Side-chain substitutions in a minibinder for a Bacteroidales TIR protein

The target is a TIR domain-containing protein from Bacteroidales.

Target sequence: MRTYKNLRFDDDKSTIRLMQTLSQPNISVTSYRKTFYEIGKALGQLLNKKTNGNYGNTMLACASEDADWLAHGVLDAISQKEVSLAVFWNERVTLDSKTSLEYSPIIKSFVEEIKDCKTLILVKSIISTSCVVKTQLNRLINDISPKKIYIVAPVMYKDAEKSLKREFPANITEKFEFLTFAIDSERDKVHGIIPGVGGMVYPKLGLGDVLNKNRYMPEIVKERIGPIANKN

Starting binder sequence: MEELKRRLKKLADENMESGKITKFDAREDDVYIQIDKGEAIDYVSVSYFNDVFMLNIYYIDADSSKPLEFLEIKDQNEVYDIVKSYV

A model of the two together, with the target as the first chain:
Amino acid sequence: MRTYKNLRFDDDKSTIRLMQTLSQPNISVTSYRKTFYEIGKALGQLLNKKTNGNYGNTMLACASEDADWLAHGVLDAISQKEVSLAVFWNERVTLDSKTSLEYSPIIKSFVEEIKDCKTLILVKSIISTSCVVKTQLNRLINDISPKKIYIVAPVMYKDAEKSLKREFPANITEKFEFLTFAIDSERDKVHGIIPGVGGMVYPKLGLGDVLNKNRYMPEIVKERIGPIANKN
Amino acid sequence: MEELKRRLKKLADENMESGKITKFDAREDDVYIQIDKGEAIDYVSVSYFNDVFMLNIYYIDADSSKPLEFLEIKDQNEVYDIVKSYV
Repeated sequence: MRTYKNLRFDDDKSTIRLMQTLSQPNISVTSYRKTFYEIGKALGQLLNKKTNGNYGNTMLACASEDADWLAHGVLDAISQKEVSLAVFWNERVTLDSKTSLEYSPIIKSFVEEIKDCKTLILVKSIISTSCVVKTQLNRLINDISPKKIYIVAPVMYKDAEKSLKREFPANITEKFEFLTFAIDSERDKVHGIIPGVGGMVYPKLGLGDVLNKNRYMPEIVKERIGPIANKN
Repeated sequence: MEELKRRLKKLADENMESGKITKFDAREDDVYIQIDKGEAIDYVSVSYFNDVFMLNIYYIDADSSKPLEFLEIKDQNEVYDIVKSYV
């Protein structure tokens, strides 16, 4: 069961169609990428409305697979054009002991400087009970002290907000605002959250399989690093 | 990175039989090491990225994961010495 949220714009029908497009059988990599980009723009317009354009010094953080499409769309749409970027690569680790809990350590990152961060925007393709968002937040809040933290995804699992809030003290969670277009209440072991984002994001974006998971270098990161040669 | 991978592999091989190091995985530009801490591990990753070594170490137990190191290091000797200090 899916509940749509925050869809009161003149283009409510078009945004719902974009969300449904992610779940289309046999969607091409090109269409999946474009659809995420367009959803990112719609989420950016929602952010503009919620902030009333008052962002201050802003950081946007995302996982590497979300950078070039979903997060790029958000960046293109928000009225704040000077944004510090944080991109994280996470690994999946389990302890083989008596637990089946998964952990998502950061294995590499690209994090730009920011002074006196007011607004942190954390973007993810889907937010569930997994620890990726928690790990990224923990990493960032040790170095910056934002006044407001927007947690932004096209889809969230029904328990995602409560699960994340349990992991942080009240002085951090009082800064949270969750922005999404859909809450999904169903999941299974094979497909994950249903309808979710149509399956596993990494392969559907054409970024390879699990064995190649951490090799993707987003174009937006490359542009901000610049030429590598002779940068002694 | 190739020299650092060799040195870390030697460190892992020397500590695998004793059980101090339980996993070692080397790829083209990455090394992953798990160091036994009883009911927990220190999870070590070294990635060569943007002309530096990115060293990330987490303490992971049944309840949590806690960051120990988040470093960008140019000198592979410094990377080796830090990783060895956790073994």

All the structures and binding effects described here come from computational prediction, not from laboratory measurement.

Q: How does Phe70Glu change binding to the target?

A: It sharply erodes predicted binding. Phe70, on the binder's fifth strand, rests against target Arg139. Glutamate could in principle pair with that arginine, but this mutant has no reliably modelled complex. Losing the ring's broad contact may be too costly in this sequence.

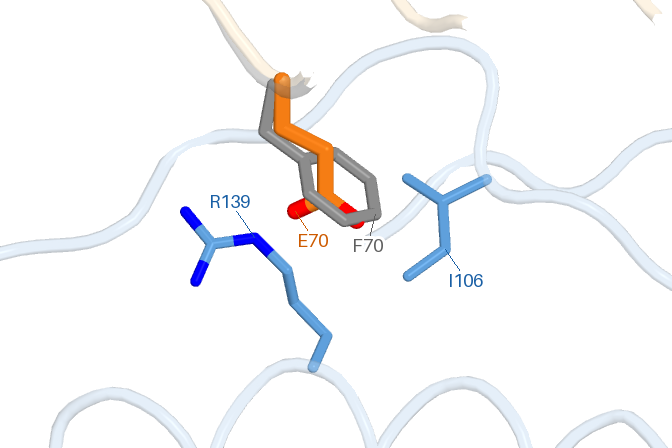
Phe70Glu overlaid on the parent's pose near target Ile106 and Arg139, with the old side chain gray, the new one orange and target residues blue. These views use one predicted model apiece and draw its polar contacts as dashes; only those that persist from model to model count as bonds in the text.

Q: What happens when the binder carries Ile60Tyr/Asp61Met?

A: Predicted binding deteriorates. In the parent sequence, Ile60 on the fourth strand touches target Leu95 and Tyr103, and the backbone of loop residue Asp61 hydrogen-bonds to that tyrosine. Larger side chains may crowd this spot, but the mutant's placement is too uncertain to tell.

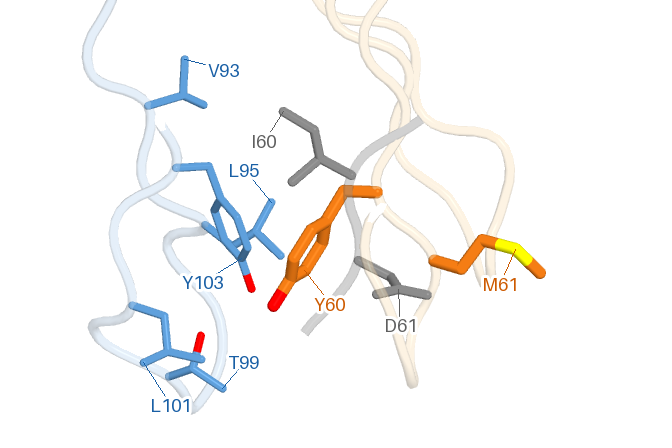
Ile60Tyr/Asp61Met overlaid on the parent's pose near target Val93, Leu95 and Tyr103.

Q: What's the binding outcome of Ala62Glu/Ser85Lys?

A: A large predicted reduction. The binder's loop residue Ala62 bonds through its backbone to target Tyr103, while Ser85, on the binder's second helix, has no lasting contact. That makes the glutamate the likelier cause, though there is no dependable pose to check.

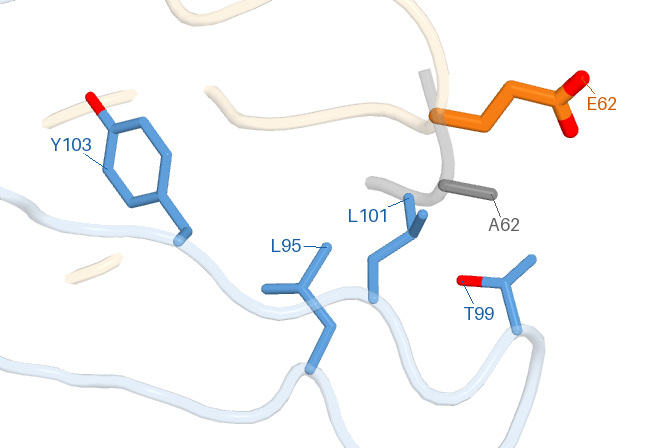
Ala62Glu beside target Leu95, Leu101 and Tyr103.

Q: Is Arg27Ala/Asp61Thr/Phe70Glu worth making?

A: Probably, yes. A large gain in binding is predicted, and this becomes the parent sequence. The binder shifts, and its Glu70 forms a salt bridge with target Arg139 and a hydrogen bond with Ser109. On the first strand, Arg27 only grazes the target, whereas Ala27 sits against target Arg215. Thr61 keeps the backbone bond to target Tyr103.

Binder Asp25 also pairs with target Arg215, and binder Tyr32 leaves target Ile107 to hydrogen-bond with Lys108 and the Asn214 backbone. Since Phe70Glu alone does badly, one or both companions must matter. Perhaps removing a long, positive side chain lets the binder approach Arg215.

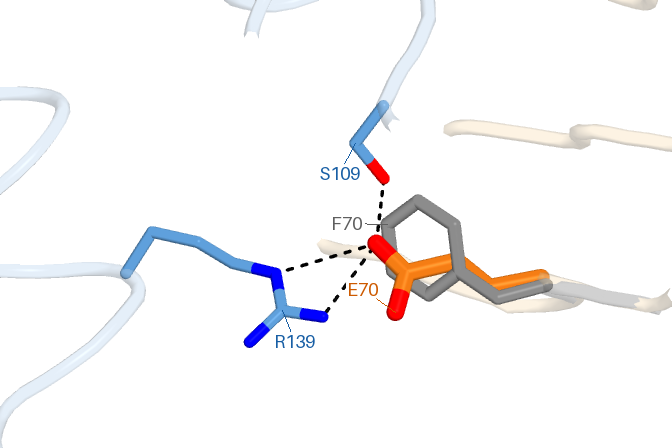
Phe70Glu near target Ser109 and Arg139, with the old binder overlaid on the new pose.

Q: What does Ala62Met/Glu70Thr do to binding?

A: It greatly weakens predicted binding. Met62 packs against target Leu95, which alanine only brushes, but Thr70 gives up both bonds to target Ser109 and Arg139. A short, neutral side chain at 70 plausibly costs more than the added packing returns.

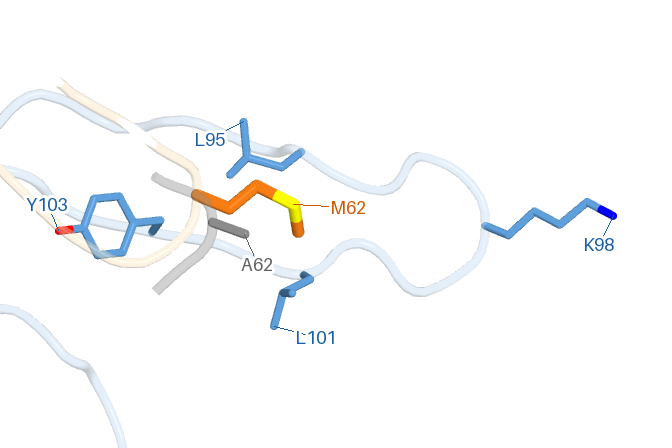
Ala62Met with target Leu95, Lys98, Leu101 and Tyr103.

Q: How does the binder fare with Asn50Gly/Met54Tyr/Ala62Ser?

A: Binding is expected to decline. Gly50 loses a hydrogen bond from the binder's loop to the backbone of target Lys222. On the fourth strand, Met54 nestles among target Trp89, Lys108 and Met217, while the stiffer tyrosine meets Ile225 instead. Position 62 stays peripheral, so either of those losses could be responsible.

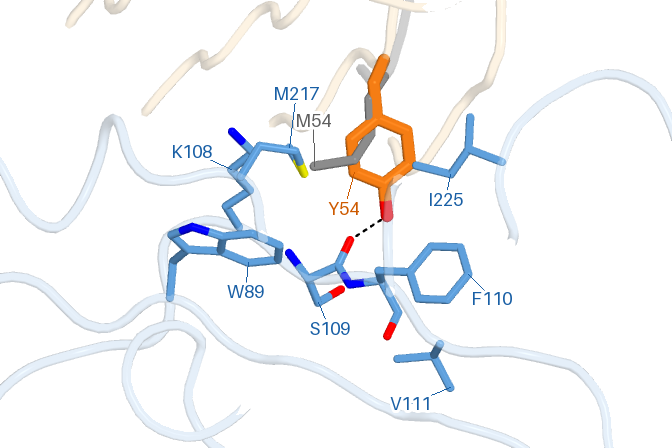
Met54Tyr with target Trp89, Lys108, Met217 and Ile225.

Q: What's the outcome of Thr61Ser/Ala62Glu/Pro67Asp?

A: A steep drop in predicted binding, with no trustworthy pose. In the parent sequence, Thr61 and Ala62 lie by target Tyr103, and Pro67 on the fifth strand leans on target Arg139. Both mutants containing Ala62Glu do badly, but losing proline's rigidity could also contribute.

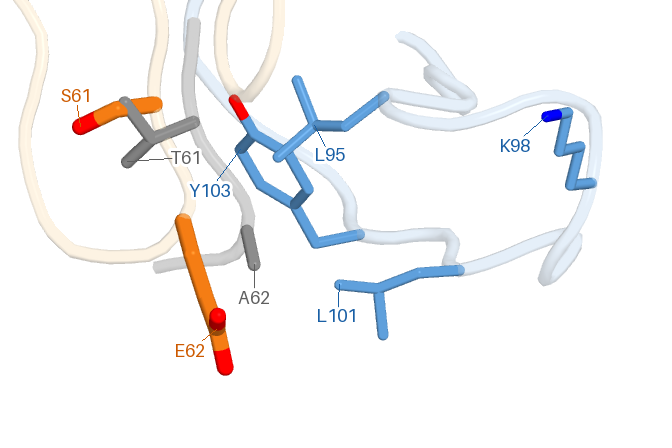
Thr61Ser/Ala62Glu near target Leu95, Leu101 and Tyr103.

Q: Is Asp63Thr worth a try?

A: Probably not; binding is predicted to fall sharply. In the binder's loop, Asp63 skims target Tyr103, and Thr63 gains a backbone hydrogen bond to it. However, the pose moves, separating binder Asp25 and Ala27 from target Arg215 and breaking binder Tyr32's bond to target Lys108. Those losses appear to outweigh the local gain.

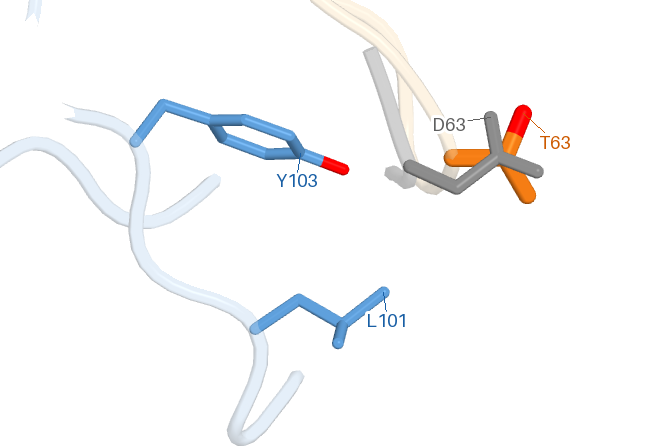
Asp63Thr near target Leu101 and Tyr103, with the old binder overlaid on the new pose.

Q: How does Glu70Trp affect binding?

A: It severely erodes modelled binding. Tryptophan lies against target Arg139 and Asn142 but replaces neither the salt bridge nor the bond to target Ser109. The binder shifts, and its Asp25 and Tyr32 lose their polar links too, suggesting that Glu70 helps hold the whole arrangement in place.

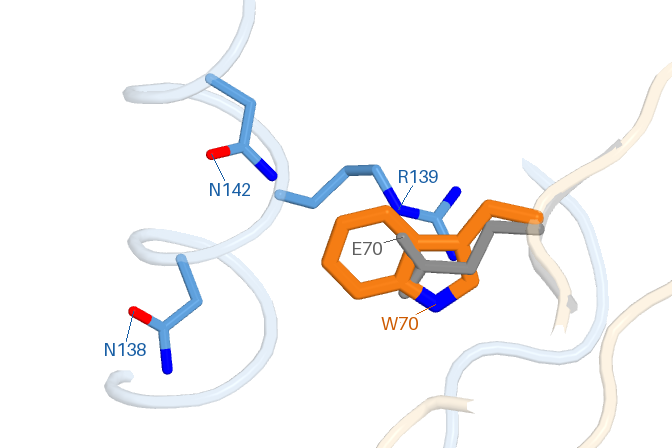
Glu70Trp near target Asn138, Arg139 and Asn142, with the old binder overlaid on the new pose.

Q: What happens when the binder carries Tyr43Phe?

A: Predicted binding worsens. Tyr43, on the third strand, covers target Val93 and Ile107 and hydrogen-bonds to Glu91. Phenylalanine keeps the packing but lacks the hydroxyl for that bond. The pose changes and contacts with target Arg215 are lost, so the hydroxyl may help position the ring and the binder with it.

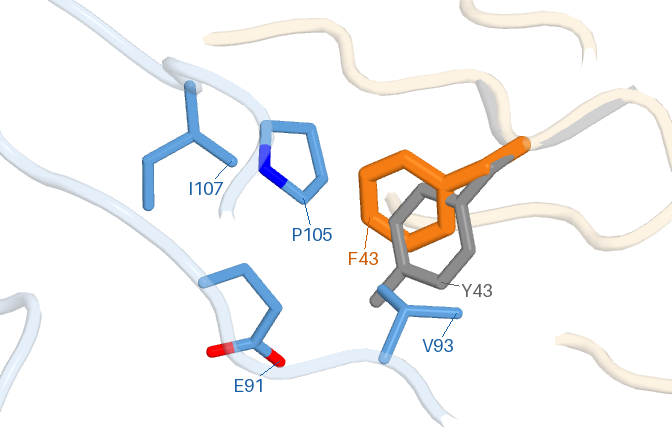
Tyr43Phe near target Glu91, Val93, Pro105 and Ile107, with the old binder overlaid on the new pose.

Q: What's the binding outcome of Ser47Asp/Asp63Thr?

A: A predicted improvement, and both substitutions join the parent sequence. On the third strand, Asp47 turns serine's hydrogen bond with target Lys108 into a salt bridge and also touches Met217. Binder Asp30 gains a salt bridge to target Arg215, while Thr63 hardly meets target Tyr103. Because Asp63Thr alone is harmful, the credit points to Asp47, probably through charge pairing.

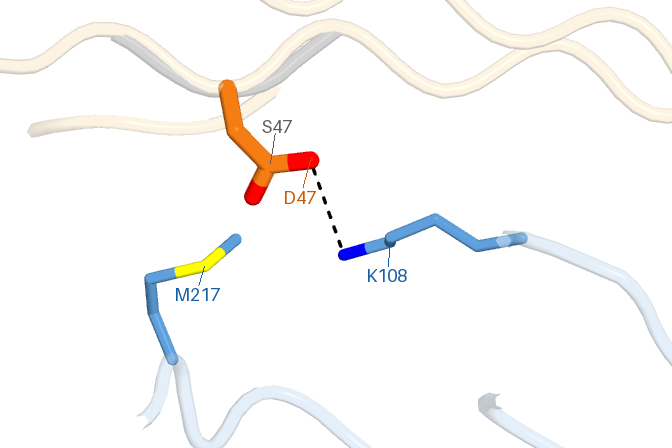
Ser47Asp beside target Lys108 and Met217.

Q: Would Asp47Arg/Thr63Ile/Ser65Tyr be worthwhile?

A: Probably not; a large loss of binding is predicted, and no convincing complex emerges. Arg47 puts a positive charge where aspartate pairs with target Lys108, inviting repulsion. Tyr65 adds bulk where a fifth-strand serine bonds to the backbone of target Ile106. Position 63 makes little contact, but the three effects cannot be separated.

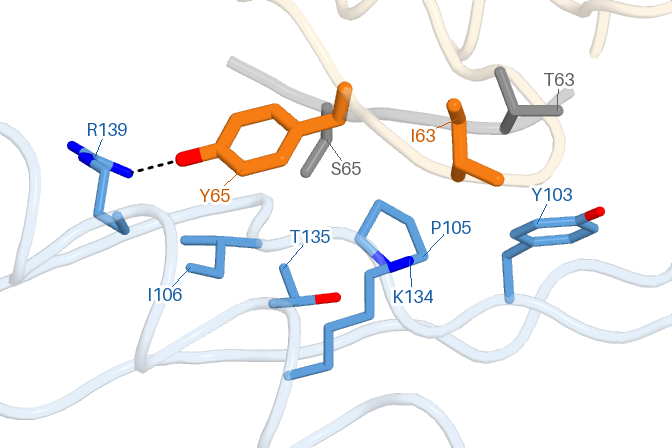
Thr63Ile/Ser65Tyr near target Tyr103, Pro105, Ile106 and Arg139.

Q: How does Glu72Ile change binding?

A: It boosts predicted binding and is carried forward. Both side chains reach from the fifth strand to Ile225 on a target helix, and binder Val52 actually loses its contact there, so the contacts alone don't explain the gain. A nonpolar neighbor may simply suit Ile225 better than a charged one.

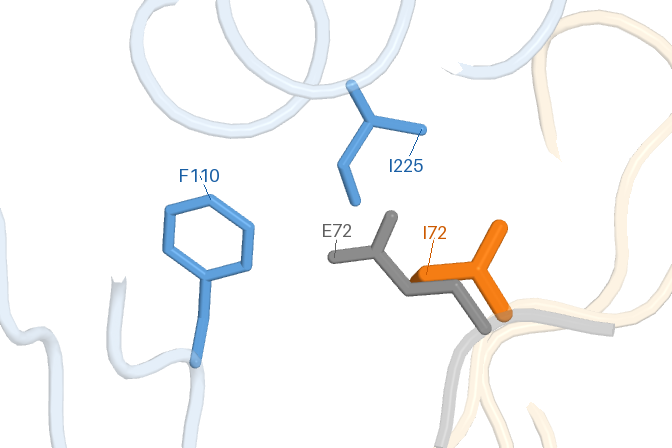
Glu72Ile beside target Phe110 and Ile225.

Q: What happens with Asp30Asn/Tyr32Val/Glu70Asp?

A: Predicted binding stays about level, and the parent sequence is kept. On the second strand, Asn30 trades the salt bridge with target Arg215 for a hydrogen bond to Asn214, and Val32 retains only packing against that asparagine. The shorter Asp70 loses the bonds to target Ser109 and Arg139. New contacts from binder Ile41 and Ser45 may compensate.

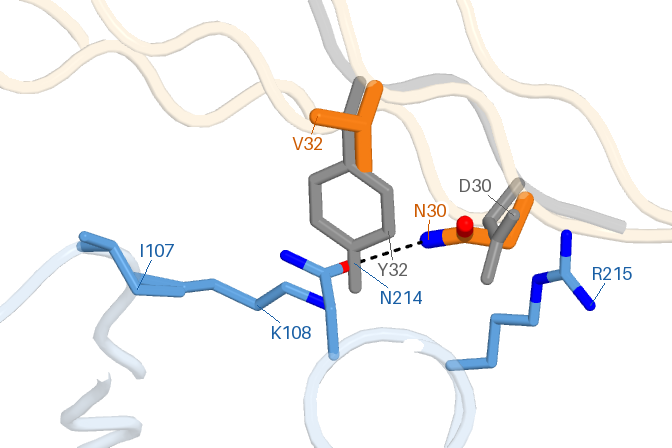
Asp30Asn/Tyr32Val with target Ile107, Lys108, Asn214 and Arg215.

Q: What's the result of Ala27Tyr/Tyr43Leu?

A: No meaningful shift in computed binding, so neither is retained. Tyr27 still contacts target Arg215, suggesting that this position need not be small. Leu43 keeps target Ile107 but loses Glu91 and Val93, while binder Asp25 switches from target Arg215 to Lys213. Why these changes balance is unclear.

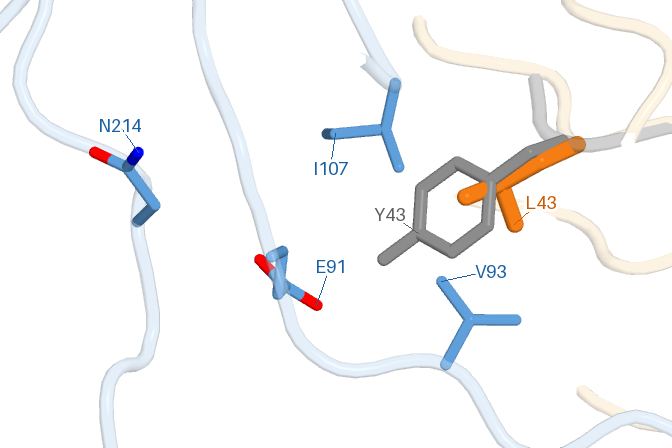
Tyr43Leu near target Glu91, Val93 and Ile107.

Q: Is Phe49Leu/Met54Phe worth it?

A: Not for binding; little change is expected, and the parent sequence stands. On the third strand, Leu49 holds target Met217 and Ile225 but releases Lys222. Phe54 exchanges target Trp89 for Ile225. Binder Glu70 loses its salt bridge while gaining contacts with target Phe110 and Val111. The two hydrophobic pairs seem to cover this patch comparably.

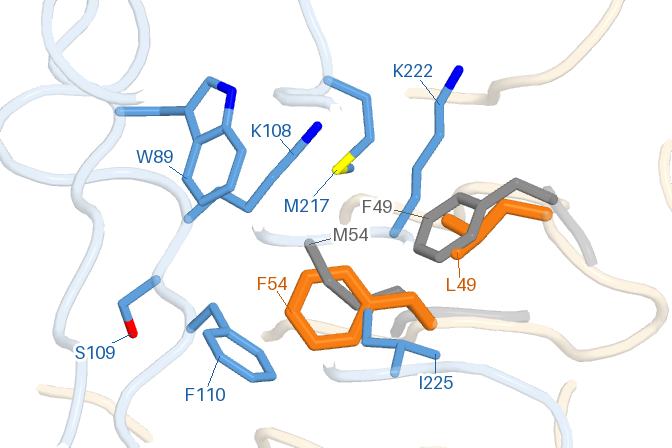
Phe49Leu/Met54Phe with target Trp89, Phe110, Met217 and Ile225.

Q: How does Thr61Leu change binding?

A: It leaves predicted binding about as it is, and threonine stays. Either residue bonds to target Tyr103 through its backbone, which may explain the tolerance. Binder Gln34 loses its bond to the backbone of target Thr94 at no evident cost.

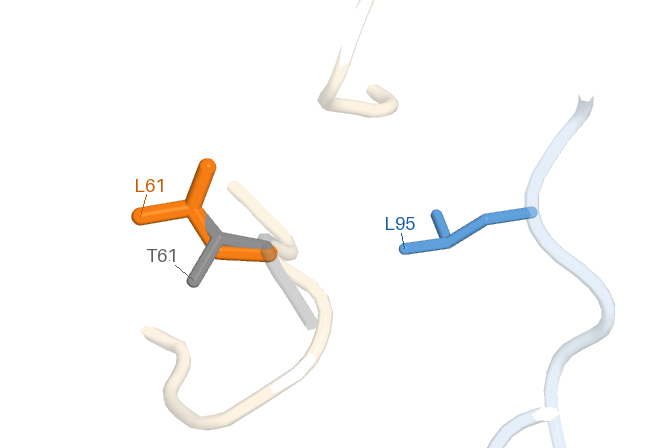
Thr61Leu beside target Leu95.

The best design overall carries Arg27Ala/Ser47Asp/Asp61Thr/Asp63Thr/Phe70Glu/Glu72Ile, and its predicted binding is far better than that of the starting sequence.

Final binder sequence: MEELKRRLKKLADENMESGKITKFDAAEDDVYIQIDKGEAIDYVSVDYFNDVFMLNIYYITATSSKPLEELIIKDQNEVYDIVKSYV

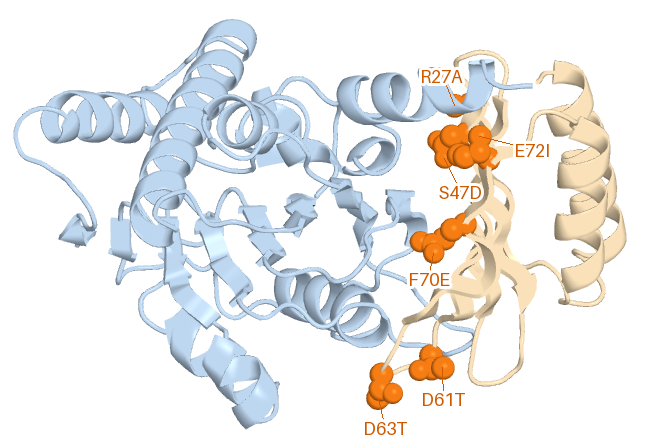
The final complex, with the target pale blue, the binder pale orange and side chains that differ from the start as orange spheres.

The predictions favor a binder sheet that offers acidic side chains to the target's basic ones: Asp47 to Lys108, Asp25 and Asp30 to Arg215, and Glu70 to Arg139. Context matters, since Glu70 is favored only once Arg27Ala/Asp61Thr is present, and some mutants lose salt bridges without falling behind. Nonpolar residues at binder positions 49, 54 and 72 suit the target patch around Phe110, Met217 and Ile225. Binder Tyr32 and Tyr43 combine packing with hydrogen bonds, although each can be replaced in certain combinations. Binder Asn56 and Tyr58, never varied here, engage the target strand around Ser109.

The predictions disfavor threonine or tryptophan in place of binder Glu70, and phenylalanine at 43. Combinations containing Arg47, Tyr54 or Glu62 also fare poorly, though these, like Thr70, are never tested alone. Extra contact from binder positions 62 and 63 brings no predicted benefit when it comes with the loss of polar links to target Lys108, Arg139 or Arg215.